The target is the HTH-type transcriptional regulator ZntR, from the Terrabacteria group.

Target sequence: MPTIKDISEMIGISAHAIRFYEKEGMVEIPRNARGFRQFDDVSIDRLKAIAHYRRVGMSLEDIRRILEEFHNHALSTELLEKTQTELEKQIAELQETHRYLIEKIKIHRHLAELEKQGLSDTERTDAYYDIRQKEKSSHC

Starting minibinder: MMSREERARKIREVYRVLARISKKHPGKLPGQNFALVILLASGYSGTASKEQLKNALDVLRFLDYISEDEEDKRRIRRAIRIARELIAD

In silico complex, binder last:
């Protein structure tokens, strides 16, 4: 009979997470006569599904709906597409942040090179504003 | 109704608690680090979606459940109240 530690290792989630899902009513885990958890195939499969959906960023509220209406493939599709849309928005935001960082690195690398060439603070400030003007249409 | 800047400040407040407590309990819940990254980015924009905030709320409730430090629990519960306020707005 698998322990909570055995299930934790098998599914790849912490024992704390398993107990939390049980406390939140996301999974029902039978108890034996001594009160120890008896992880049956149903509870193990449910834990696997919860962990899978959590890894793609789905809320417990939406996971509960999918699991309660498992036969409702239209609902599952709707919720998964919503999750996909949210994930794609987040990827785009991170990509924009990444582009901004690249441009800032380029600016500071250039200004550091001008500093090595002995340009004054005024000359470096002027160069900075020239660079800023060139980039303002993209993300400034 | 909150301004964009007020939302951003409250998102950053939730982020700081989530980050602080997650360091003590790294990787204990699937999606935990994902919630951290999203709140960090959203703290600059002020535009976290209700779904992003609900995901962060799930992690905060988990951290409240497993934390044993009463000061940490108070921090988490304050962040939960803020996250719920943001969701309701």

Every structure and every effect on binding described here is computed, not measured.

The first variant combines Leu29Lys, Lys54Glu, Asn55Arg and Ile66Ser, and is expected to hurt binding badly. No reliable pose emerges, but the old contacts suggest charge repulsion. Binder Lys54 pairs with target Glu61 and binder Asn55 hydrogen-bonds to target Arg54, so both replacements would bring like charges together. The starting design remains the incumbent, the best design so far.

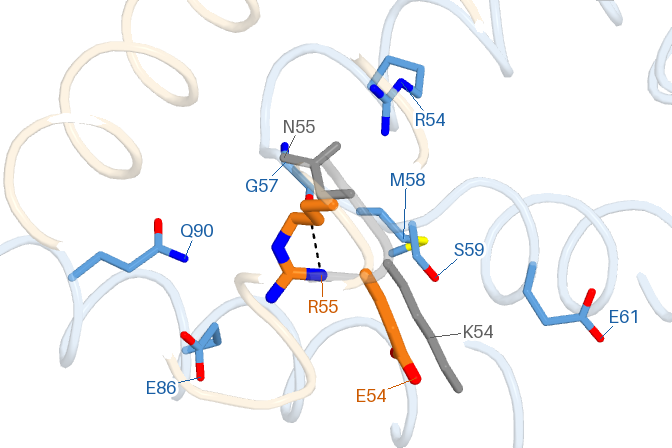
Asn55Arg and Lys54Glu, with old side chains in gray, new ones in orange, and target residues including Arg54 and Glu61 in blue. These views use one predicted model apiece and draw its polar contacts as dashes; the text goes by what most predictions agree on, which may be fewer bonds.

Leu29Arg, Asp58Tyr and Phe62Met together are expected to hurt severely. In the incumbent, Asp58 forms a salt bridge with target Arg54, and Phe62 rests against target His16, Ala17 and Phe20. The variant's placement is uncertain, though removing both the acid and the ring plausibly undermines these contacts.

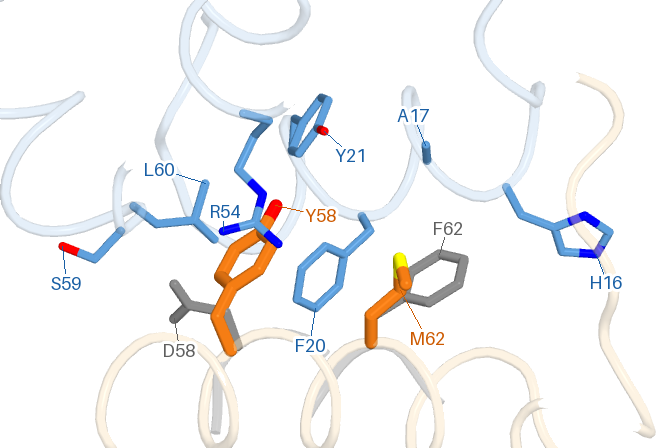
Asp58Tyr and Phe62Met, overlaid on the earlier pose, near target His16, Phe20, Arg54 and Leu60.

With Leu29Ile and Phe62Tyr, the expected effect is to hurt binding. Both mutations are conservative, yet the complex cannot be modelled with confidence. Isoleucine may fit target Ala17 and Tyr21 less well than leucine, or the tyrosine hydroxyl may be hard to accommodate.

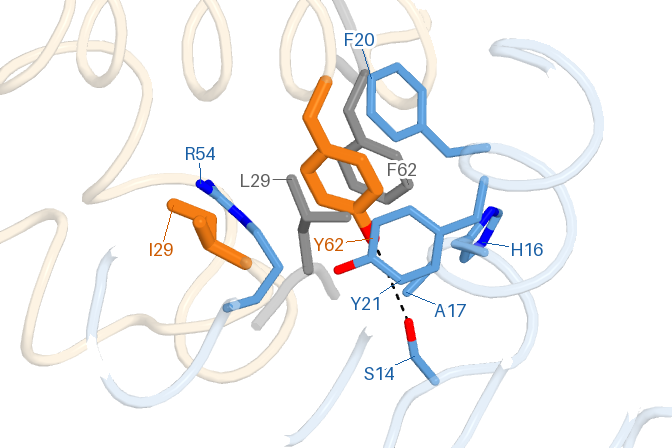
Phe62Tyr and Leu29Ile beside target His16, Ala17, Phe20 and Tyr21.

A variant carrying Asp58Glu, Arg61Glu, Tyr65Trp and Ile66Ala is expected to hurt greatly. It too lacks a dependable pose. Reversing the charge of binder Arg61 would break its salt bridge with target Glu24, while alanine would offer target His16 less surface than binder Ile66 does.

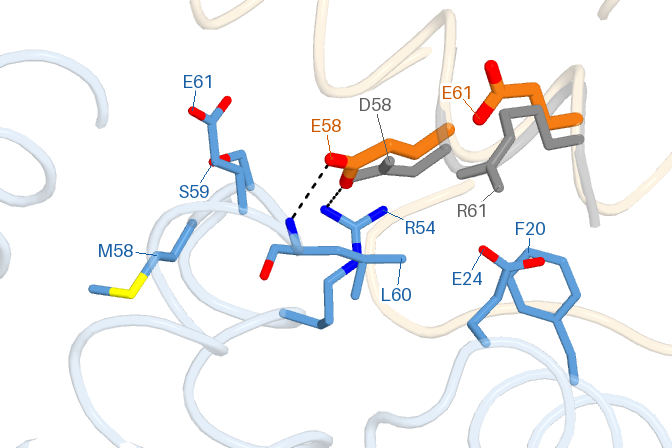
Asp58Glu and Arg61Glu with target Glu24, Arg54, Leu60 and Glu61.

Pairing Leu29Glu with Tyr65Trp is expected to help. Where binder Leu29 simply lay against target Ala17 and Tyr21, glutamate hydrogen-bonds to that tyrosine and forms a salt bridge with target Arg54. The tryptophan stays against target Phe20 and Lys23. The new polar contacts are the likelier cause, although neither mutation is tested alone. Both enter the incumbent.

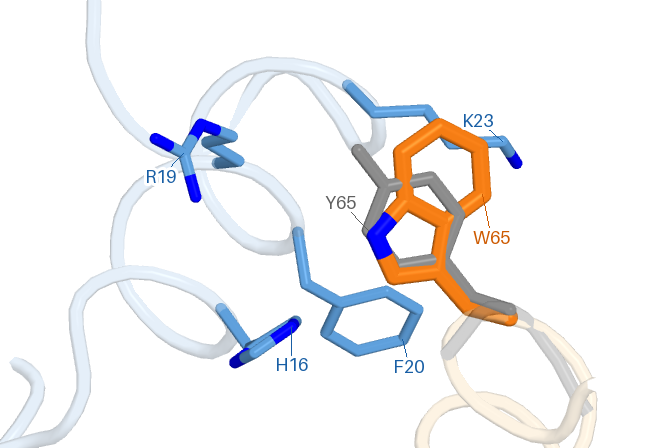
Tyr65Trp beside target His16, Arg19, Phe20 and Lys23.

Lys28Glu and Ile38Asn come next and are expected to help. Binder Glu28 keeps the backbone hydrogen bond to target Ser14 and adds a hydrogen bond to target His16, a natural partner for a carboxylate. Binder Asn38 turns a packing contact with target Gln90 into a hydrogen bond. This variant becomes the incumbent.

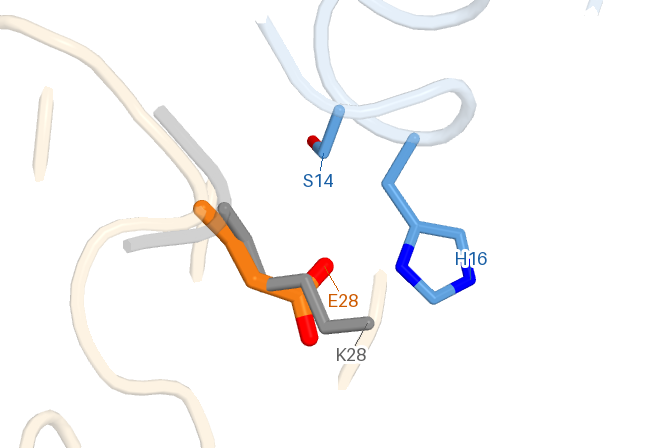
Lys28Glu with target Ser14 and His16.

The set Glu29Leu, Asn38Leu, Leu63Met and Trp65Tyr is expected to hurt. Neither new leucine holds a lasting contact, so these positions give up their polar links to target Tyr21, Arg54 and Gln90, a plausible cause. Binder Met63 makes no stable contact either, and Tyr65 covers the same target residues as the tryptophan.

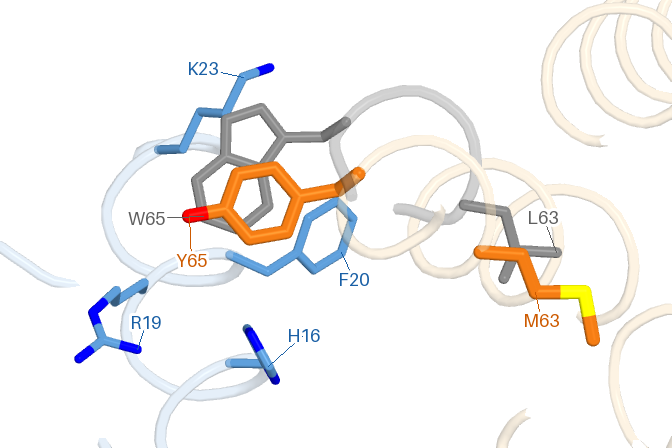
Trp65Tyr and Leu63Met, shown with target Arg19, Phe20 and Lys23.

Glu29Leu with Asn38Val is expected to hurt by a wide margin. The same polar links disappear, and the binder loop also loses its hold on target Ile13 and Ser14. This suggests that binder Glu29 helps seat the surrounding loop, though its effect is not separated from that of position 38.

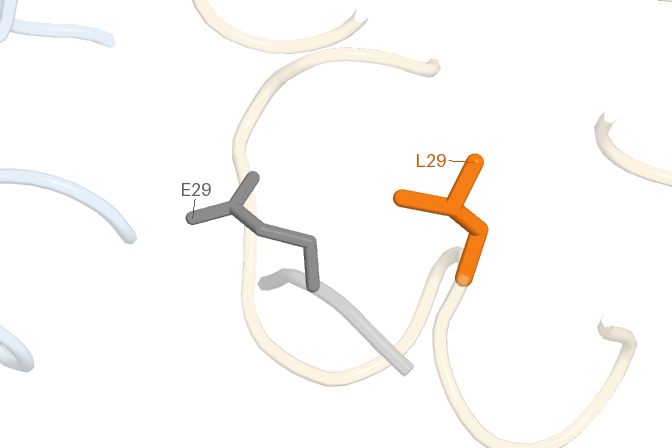
Glu29Leu, with the old binder overlaid on the new pose and no target residue near enough to draw.

Introducing Asn55Thr and Arg61Lys is expected to hurt. The threonine hydrogen-bonds to the backbone of target Gly57 instead of to target Arg54. The lysine lies against target Phe20 and no longer pairs with target Glu24. Keeping a charge does not guarantee keeping a salt bridge, since lysine is shorter than arginine and lacks its broad, flat tip.

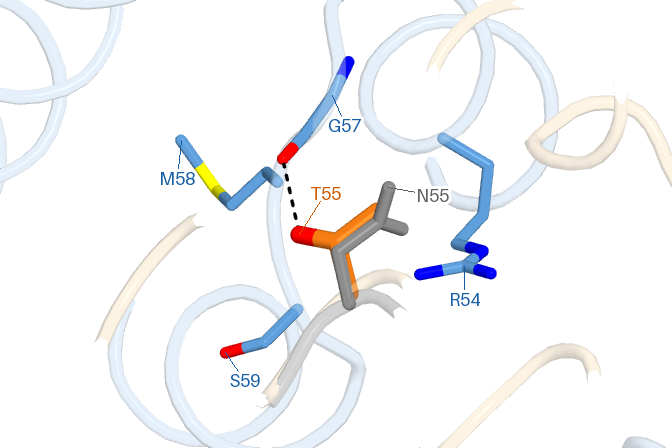
Asn55Thr near target Arg54, Gly57, Met58 and Ser59.

Lys54Gln and Asn55Tyr, taken together, are expected to hurt. The tyrosine spreads over target Arg54, Gly57 and Met58, but the neutral glutamine only grazes target Ser59 and Glu61. Extra packing apparently fails to repay the lost salt bridge to that glutamate.

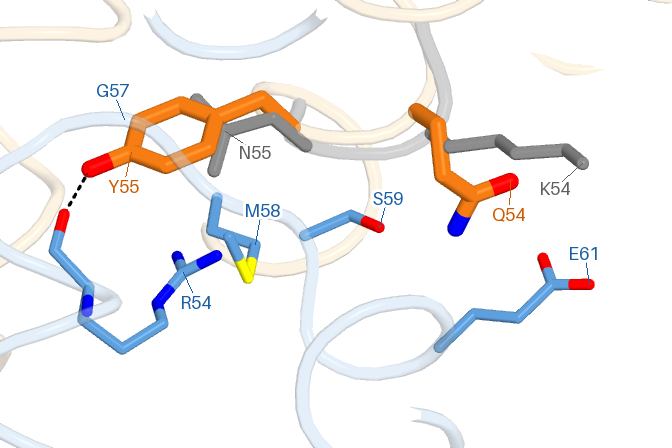
Asn55Tyr and Lys54Gln with target Arg54, Gly57, Met58 and Glu61.

For Val37Arg, Asn38Val and Glu51Ile, the expected effect is to help. Binder Glu51 paired with target Lys82 but also sat near target Glu86. Isoleucine gives up the salt bridge, keeps the packing on the lysine and removes the like-charge encounter, which may be a favorable trade. Meanwhile binder Arg37 takes over hydrogen bonding to target Gln90 from position 38. All three mutations are carried forward.

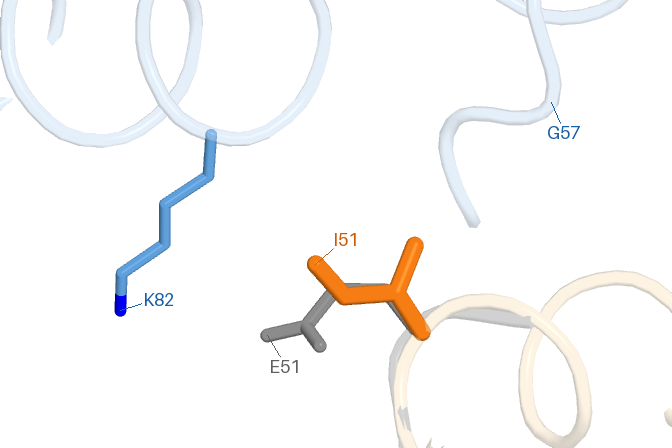
Glu51Ile beside target Gly57 and Lys82.

A variant with Phe34Leu, Leu40Lys, Trp65Tyr and Arg75Glu is expected to help, and becomes the incumbent. The contacts do not clearly explain why. Binder positions 40 and 75 make no stable contact, Leu34 merely brushes the surface that phenylalanine covered, and Tyr65 lacks tryptophan's contact with target His16. The binder may settle differently, as its Pro30, Arg37 and Val38 gain packing against target Ala51, Leu94 and Gln90, respectively.

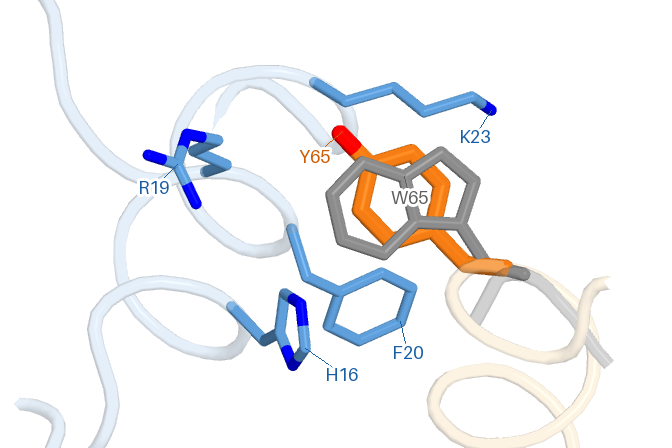
Trp65Tyr with target His16, Arg19, Phe20 and Lys23.

Combining Arg37Val, Gln52Arg and Phe62Leu is expected to hurt. Binder Arg52 gains salt bridges to target Glu86 and Glu93, but valine drops the hydrogen bond to target Gln90, and leucine no longer reaches target His16. Those losses may outweigh the new charge pairs.

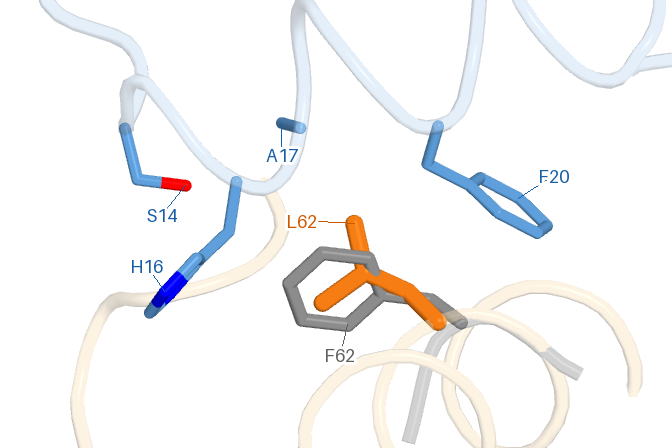
Phe62Leu near target Ser14, His16, Ala17 and Phe20.

Pro30Ala plus Ile51Trp is expected to hurt substantially. Binder Pro30 nestles among target Ile13, Ala51, Arg54 and Arg55, whereas alanine holds none of them, and binder Glu28 shifts its contacts too. The tryptophan leaves target Lys82 and lies against target Gly57, Glu86 and Gln90. Either a looser loop or the added bulk could be responsible.

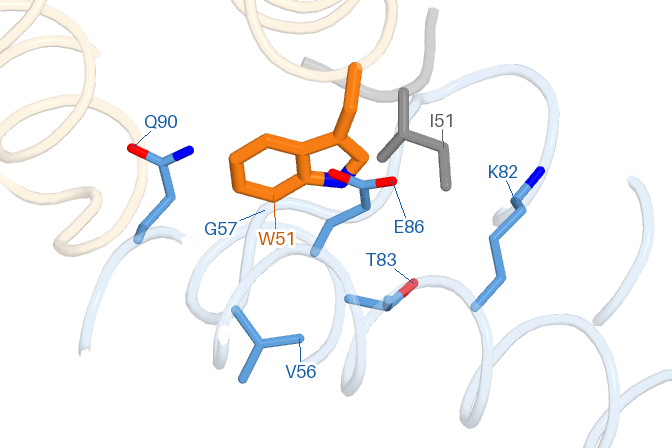
Ile51Trp among target Gly57, Lys82, Glu86 and Gln90.

Together, Gly31Gln, Arg37Glu, Lys54Gln and Asp58Glu are expected to hurt. Binder Gln31 and Glu58 both gain polar contacts with target Arg54. However, binder Glu37 lets go of target Gln90 and Leu94, and binder Gln54 again forfeits the salt bridge to target Glu61. Gains at one spot seem not to replace these separate points of attachment.

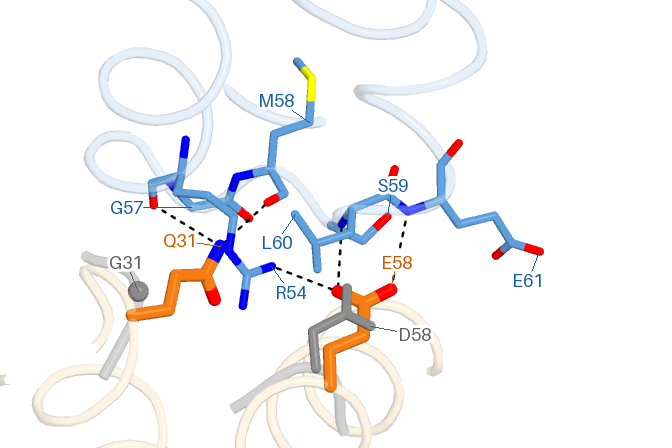
Asp58Glu and Gly31Gln with target Arg54, Gly57, Leu60 and Glu61.

The combination of Pro30Tyr, Ser49Glu, Ile51His and Asp58His is expected to hurt heavily, and yields no trustworthy pose. Tyrosine may be too large for the proline's niche. Glutamate would also put a negative charge beside target Glu86, to which binder Ser49 hydrogen-bonds.

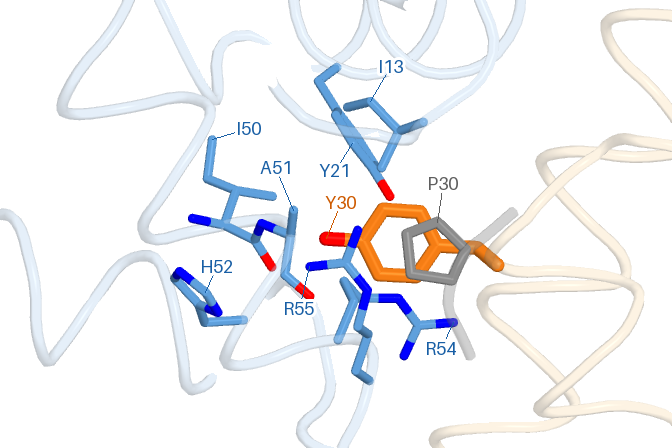
Pro30Tyr, overlaid on the earlier pose, among target Ile13, Ala51, Arg54 and Arg55.

When Asp58Gln, Phe62His and Tyr65Phe are combined, they are expected to hurt sharply. Both new rings touch the same target residues as before, while glutamine loses the aspartate's hydrogen bond to the backbone of target Leu60. That loss and histidine's greater polarity may contribute, but the contacts only partly explain so large an effect.

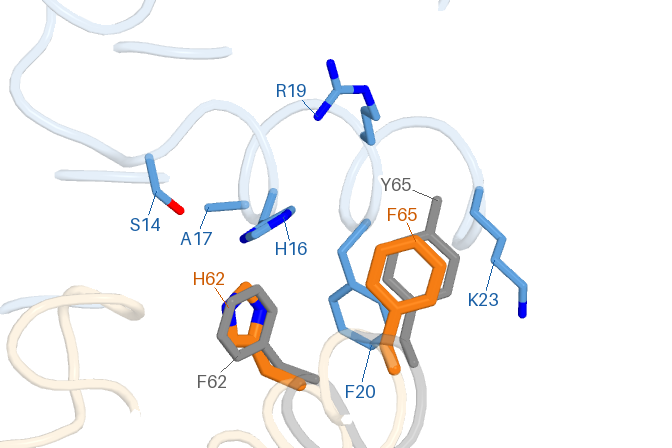
Phe62His and Tyr65Phe beside target His16, Ala17, Arg19, Phe20 and Lys23.

Phe62Glu with Tyr65Trp is expected to hurt. Glutamate retains contact with target Phe20 but loses target His16 and Ala17, and tryptophan misses target Arg19. Since earlier incumbents carry Trp65, the likelier problem is a charged group where a nonpolar ring lay.

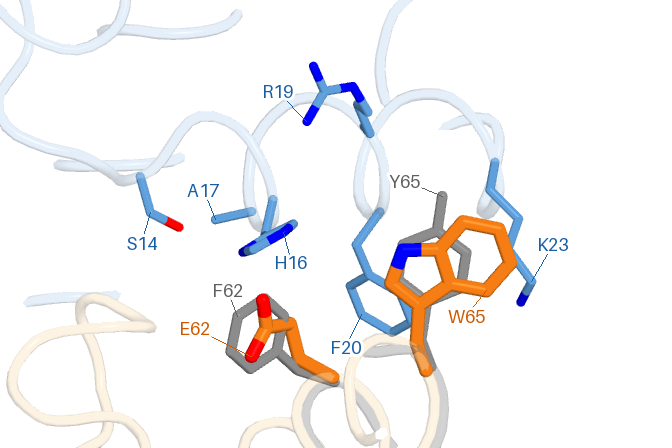
Tyr65Trp and Phe62Glu near target His16, Ala17, Phe20 and Lys23.

The best design overall is the incumbent formed by adding Phe34Leu, Leu40Lys, Trp65Tyr and Arg75Glu. It differs from the start by Lys28Glu, Leu29Glu, Phe34Leu, Val37Arg, Ile38Val, Leu40Lys, Glu51Ile and Arg75Glu. It is predicted to bind far better than the starting design, with a confidently modelled interface.

Final sequence: MMSREERARKIREVYRVLARISKKHPGEEPGQNLALRVLKASGYSGTASKIQLKNALDVLRFLDYISEDEEDKREIRRAIRIARELIAD

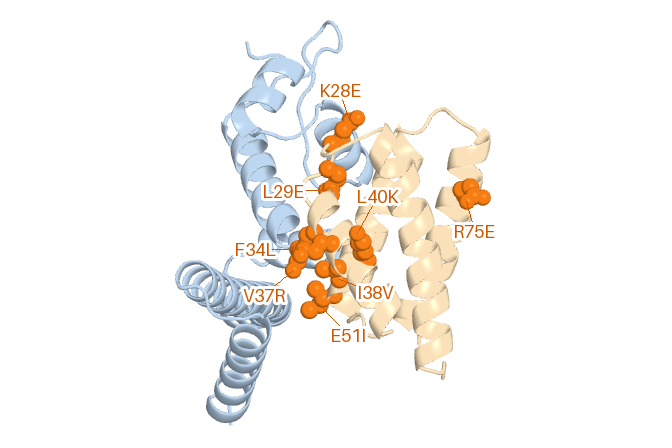
The final complex, with the target in pale blue, the binder in pale orange, and side chains that differ from the start as orange spheres.

Because the mutations come in groups, preferences at single positions are inferences. In the binder loop, the predictions favor Glu28 facing target Ser14 and His16, Glu29 engaging target Tyr21 and Arg54, and a compact, rigid Pro30. Along the binder's third helix, they favor Phe62 and an aromatic residue at 65 over the patch around target Phe20. Polar partners support these rings: binder Lys54 for target Glu61, binder Asn55 for target Arg54, binder Asp58 for the backbone of target Leu60, and binder Arg61 for target Glu24. They also favor a hydrogen bond to target Gln90 from binder position 37 or 38, and a medium-sized nonpolar side chain at binder position 51.

The predictions disfavor variants that neutralize or reverse the binder's charges at 54, 58 or 61, return position 29 to leucine, or replace Pro30 or Phe62. Added contacts generally do not pay when they come at the cost of these established ones.